Designing a nanobody against ribosome-binding factor A

The starting design is a 121-residue nanobody modelled on ribosome-binding factor A from a Chloroflexota bacterium. None of the binders here has been made or assayed, so every structure and every effect on binding is a prediction.

Target sequence: MAHRKERADSFIQQELTIILRDKVRDPRVAALTITEVSLTQDRRLARVYVASFADQDTIKEGLAALESAKGVLRRELARVLHWPWTPELIFRLDRSWQQGERIDQLLDEVRREREAQEETVDRDSAADSDGNPAP

Starting nanobody: QVQLQESGGGLVQAGGSLRLSCAASGRTSSILEVGWFRQAPGKEREFVAAINLLLDATNYADSVKGRFTISRDNAKNTVYLQMNSLKPEDTAVYYCAALAFGPGRRPFVYWGQGTQVTVSS

Here is the predicted structure of the unmutated complex.
């Protein structure tokens, strides 16, 4: 069961990335990177997680552009899935990487500064979901 | 899993140019996006530029558009930041960051140690 879901999630992630590159070609969308796709068990809904290094305004523009391209994405996805229906797409921003980044380390708590840590970390490159630590 | 090493920082006069390098090692095929950030004394770290390696697309902060160019050399696993028309306001520590898949395909961000850029007037 999990293997089939993982394959479908990965396939949709790959195909959406290709569609964004080849069919949408919108620079606002290109600021976003698809990091995960999660289908519901009935495959009627796909949650598409995106991440970006860009600032908040650029991210907002990218998400709006993604939402506007939803019809094109679903149409092109239907061409490659060959399923009885194409899942609805919900786009979500994945901010988990920013927790470790610590812009706010920071709490910017000047009084708690650790110079080496501020210079080298951000950190939260901790263990992955499978329990293996990040290098 | 991914290690990043910045180089190319230094002291330069206003109006001058520098090229920063970010050399990646380890599981470099897992890298999705590389970005440059900078932090000036007393300020928060801010985004400078990024390249999406899958879409081959670039994005820049407004403050550097037209002056900075991010590029890559896949054979050397290196991303560059060409900084032209430098201003004193560009003085900061510049950090390279990589968004990459770790084990279990969970995305993580890996950071370099930073390189100092100082622009004198």

Residues are numbered sequentially along each chain, not by an antibody scheme. The binder gathers around target F53, a loop residue, using E33 of CDR1, framework F37 and F47, A50 of CDR2, and A97, L99 and V109 of CDR3. V109 also reaches target W97.

On a target strand, T33 forms hydrogen bonds with binder E33 and N52 and packs against binder L32 and L99, while T35 meets binder F101 and P107. Binder L54, L55 and A57 in CDR2 lie against helical target residues T17, R21 and A30. Each mutant is built on the best design so far, the incumbent, and compared with it.

1. G35K, in CDR1, lowers predicted affinity. The glycine only grazes target F53. Lysine packs against that ring, but the binder shifts, and its F47 and A50 lose hold of the same residue. New contacts from binder L32 and L55 do not compensate. The long side chain probably takes up room that the target ring needs.

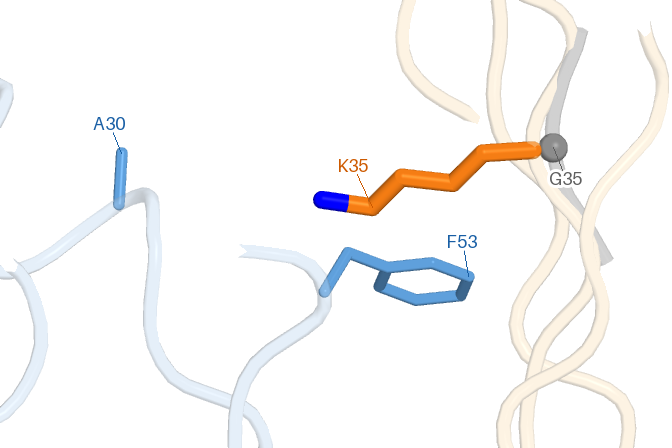
G35K near target A30 and F53, with the old binder laid onto the new pose, the old side chain in gray, the new in orange and target residues in blue. Throughout, dashed lines are the polar contacts of just the one model drawn; the text goes by what most predictions agree on, which may be fewer bonds.

2. The mutant carrying L55E in CDR2 and V109Y in CDR3 ranks far worse. In the incumbent, L55 rests on target R21 and A30, and V109 on target F53 and W97. The mutant has no reliable pose, so its contacts cannot be read. A charge replacing leucine or a bulky ring replacing valine could each be responsible, and this pair cannot separate them.

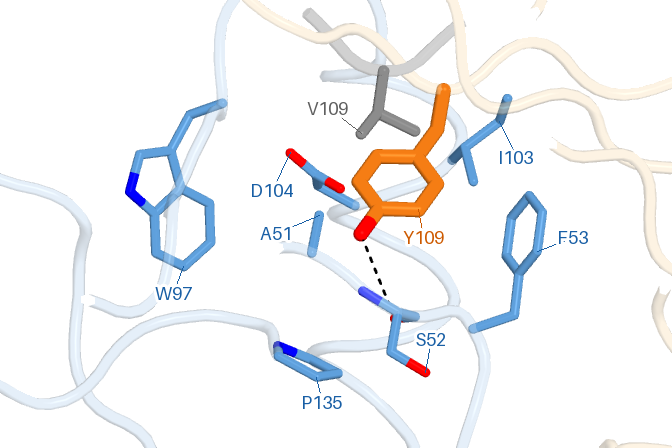
V109Y, with target residues including A51, F53 and W97.

3. With G35Y, predicted affinity falls steeply. Where glycine left space beside target F53 there is now a rigid ring, and no convincing pose emerges. Lysine and tyrosine differ in chemistry but are both large, which suggests that size is the problem here.

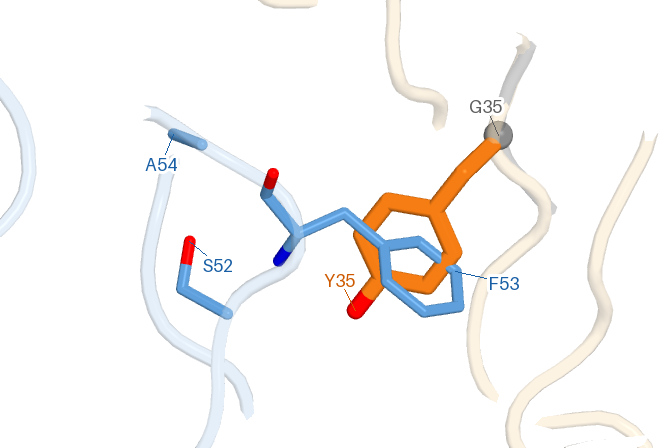
G35Y laid onto the earlier design's pose, beside target S52, F53 and A54.

4. L32Q in CDR1 and R105P in CDR3 together have a negative predicted effect. Glutamine packs on target T33 as leucine did, and proline gives up the arginine's faint touch on target S10. The pose moves, and binder A50 leaves target F53. Either the more polar side chain or the constrained backbone might cause this.

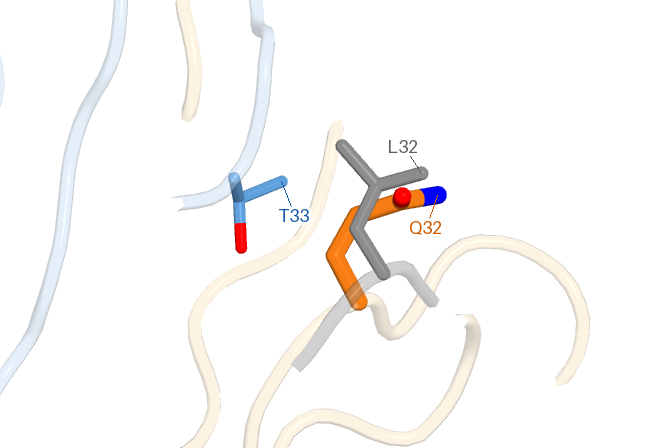
L32Q next to target T33.

5. E33P, in CDR1, leaves predicted affinity about level. The glutamate's hydrogen bond to target T33 disappears, but proline packs on both target T33 and F53. In the adjusted pose, binder N59 also meets target A31. Added packing may offset the lost bond, and the position evidently does not need a charge.

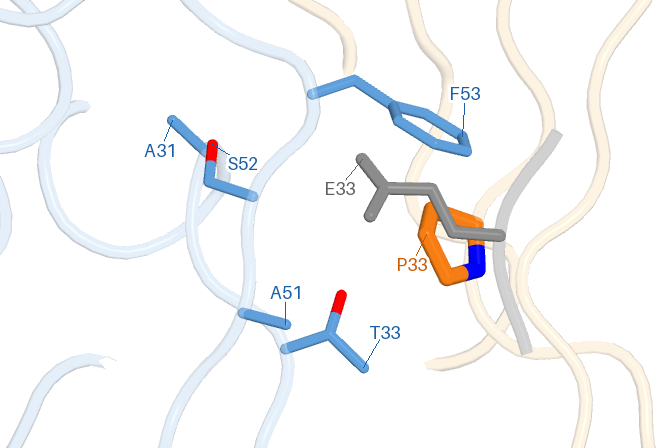
E33P among target A31, T33 and F53.

6. The CDR2 double mutant L53F and L54G ranks better. Binder position 53 has no lasting target contact as either leucine or phenylalanine. At position 54, the leucine's packing on target T17 gives way to glycine's light touch on target T17 and R21. These contacts do not explain the gain. Glycine may let the loop settle differently, but neither mutation can be credited alone. Both are kept in the new incumbent.

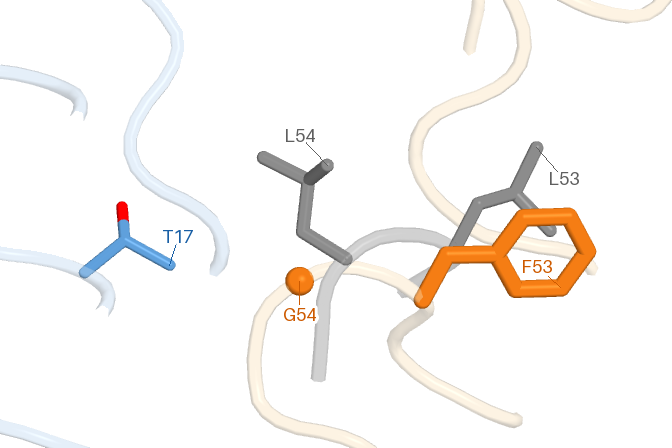
L54G and L53F, shown with target T17.

7. V109D, in CDR3, makes little difference to predicted affinity. Aspartate loses the valine's contact with target F53, keeps the one with target W97, and forms hydrogen bonds to the backbone of target Q99 and G100. The pose shifts, bringing binder P107 against target W97. This looks like an even exchange of nonpolar for polar contacts, and valine stays.

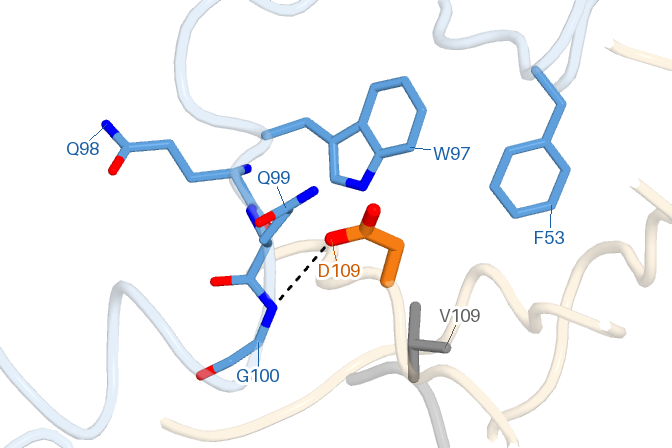
V109D with target F53, W97, Q99 and G100.

8. For L99S, in CDR3, the predicted effect is strongly negative. Leucine spans target T33 and F53, whereas serine touches target F53 and W97 in a shifted pose. Binder E33 trades its hydrogen bond with target T33 for one to the backbone of target F53, and joins binder L32 against target W97. Despite these new contacts, a small polar residue seems unable to replace the leucine's hydrophobic bridge between strand and loop.

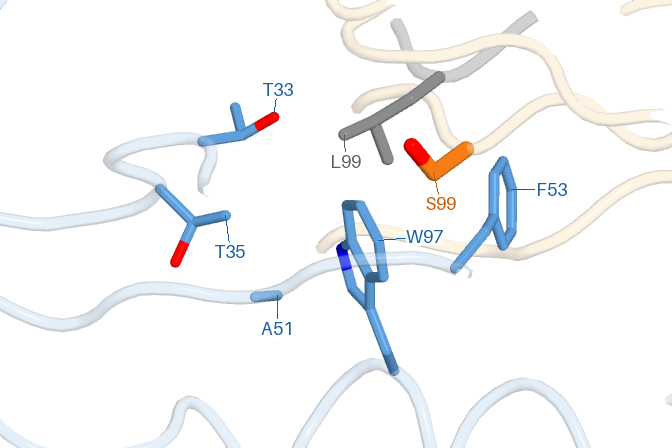
L99S among target T33, F53 and W97.

9. L55R, in CDR2, ranks about the same as the incumbent. By now the leucine lies against target T17, L20, R21 and V29. Arginine packs on target R21 and bonds to its backbone, but sits near the like charge of target R25. As the binder shifts, E33 and L99 lose their links to target T33, and N52 its bond to the backbone of target L32. Binder E33 and N59 find partners along the target's F53 loop instead. Gains and losses apparently cancel, and leucine is retained.

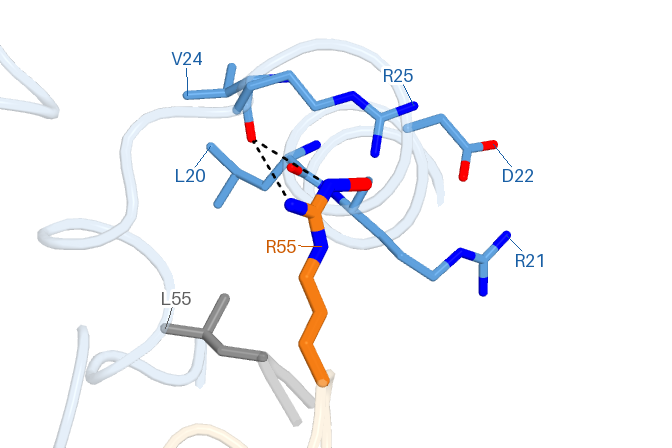
L55R near target L20, R21 and R25, with the old binder laid onto the new pose.

10. Predicted affinity falls sharply with A57L, in CDR2. Both side chains pack on target A30, so the extra bulk finds no new partner, while binder L99 loses contact with target T33. Leucine may be too large for this close approach, though the contacts only partly account for so big a drop.

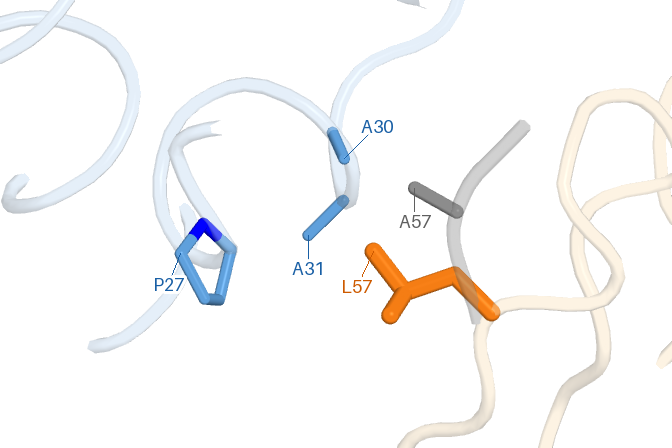
A57L beside target P27, A30 and A31.

11. A97I, in CDR3, raises predicted affinity. Isoleucine packs on target F53, as alanine did, and binder V109 no longer touches that ring. The larger, branched side chain plausibly fills the space around the ring more completely. Compare position 35, where extra bulk beside the same target residue fares badly. A97I joins L53F and L54G in the incumbent.

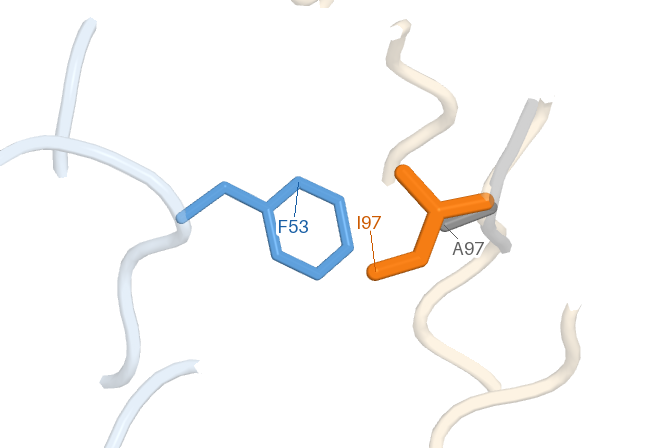
A97I against target F53, with the old binder laid onto the new pose.

12. G54I, in CDR2, ranks much worse. Isoleucine packs on target T17, which glycine only brushes, but the pose shifts. Binder L55 comes away from target T17 and V29, and binder E33 loses its hydrogen bond to target T33. A bulky residue here appears to displace its neighbor, so one contact is bought at the expense of better ones.

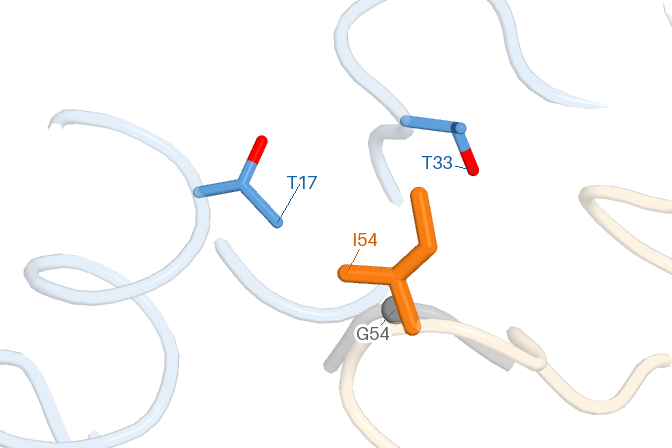
G54I with target T17 and T33, the old binder laid onto the new pose.

13. Combining G54N in CDR2 with F101I in CDR3 has a large negative predicted effect. Asparagine, like glycine, only skims target T17 and R21, and isoleucine retains little of the phenylalanine's packing on target T35. The pose moves, binder L55 leaves target T17 and L20, and the bond from binder E33 to target T33 breaks. The resemblance to G54I suggests a role for position 54, but F101I may contribute too.

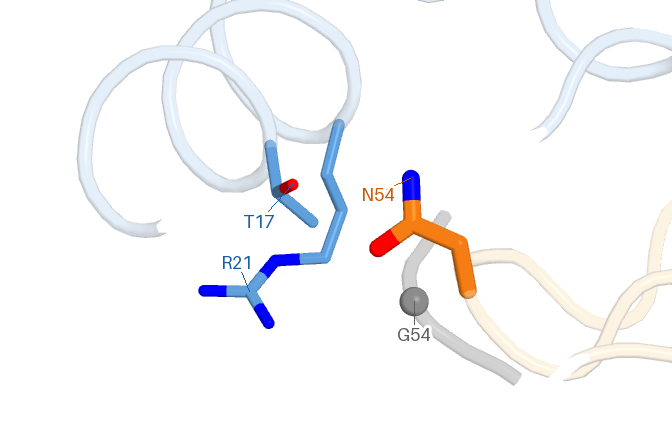
G54N near target T17 and R21.

14. Predicted affinity rises with E33T, in CDR1. Threonine keeps both of the glutamate's roles, a hydrogen bond to target T33 and packing on target F53. Elsewhere, binder R45 gains a salt bridge with target E101 and binder N59 bonds to the backbone of target A30, while binder N52 loses its bond to target T33. A short, neutral side chain may suit this spot because it supplies the hydrogen bond that proline cannot, without placing a charge against the ring. E33T is carried forward.

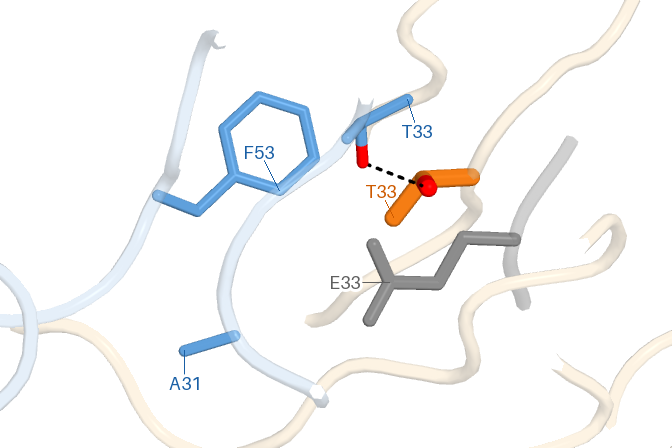
E33T with target A31, T33 and F53.

15. F101W, in CDR3, is roughly neutral for predicted affinity. Tryptophan packs on target T35 just as phenylalanine does, and the salt bridge from binder R45 to target E101 is lost. The larger ring seems to fit without adding anything, so phenylalanine remains.

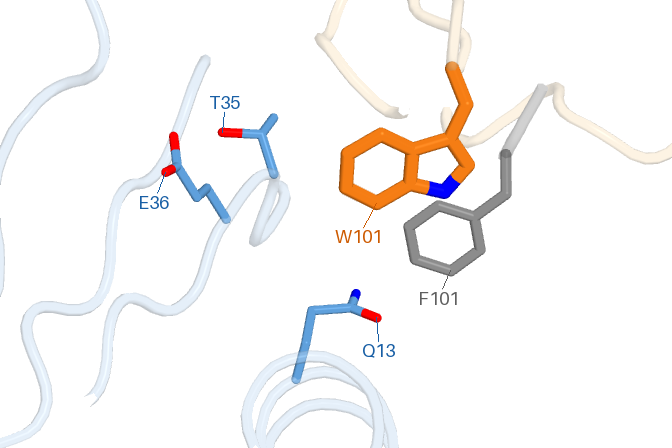
F101W near target Q13, T35 and E36.

The best design overall is that of mutant 14, carrying E33T, L53F, L54G and A97I. It ranks far better than the start, and its interface is predicted with confidence.

Final nanobody: QVQLQESGGGLVQAGGSLRLSCAASGRTSSILTVGWFRQAPGKEREFVAAINFGLDATNYADSVKGRFTISRDNAKNTVYLQMNSLKPEDTAVYYCIALAFGPGRRPFVYWGQGTQVTVSS

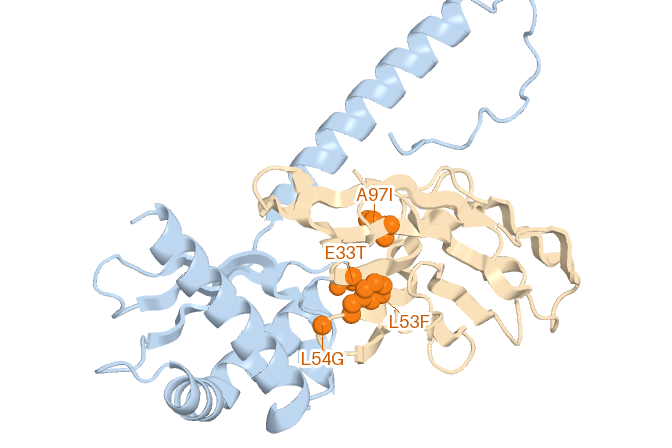
The whole final complex, with the target in pale blue, the binder in pale orange and side chains that differ from the start as orange spheres.

The predictions favor a hydrophobic enclosure for target F53, built from binder F37, F47, I97 and L99. Along the target strand, they favor leucine at binder position 99, a short, neutral hydrogen-bonding residue at 33, and an aromatic ring at 101 over target T35. Against the target's helical residues, they favor glycine at binder position 54, introduced together with phenylalanine at 53, beside a leucine at 55. Binder N52 and N59 add hydrogen bonds to the target backbone.

There is some latitude, since arginine at binder position 55, aspartate at 109 and tryptophan at 101 each have little predicted effect. The changes to avoid are large side chains at binder positions 35, 54 and 57, and a small polar one at 99. On this target, the models reward added bulk only where it seems to fit without unseating the surrounding contacts.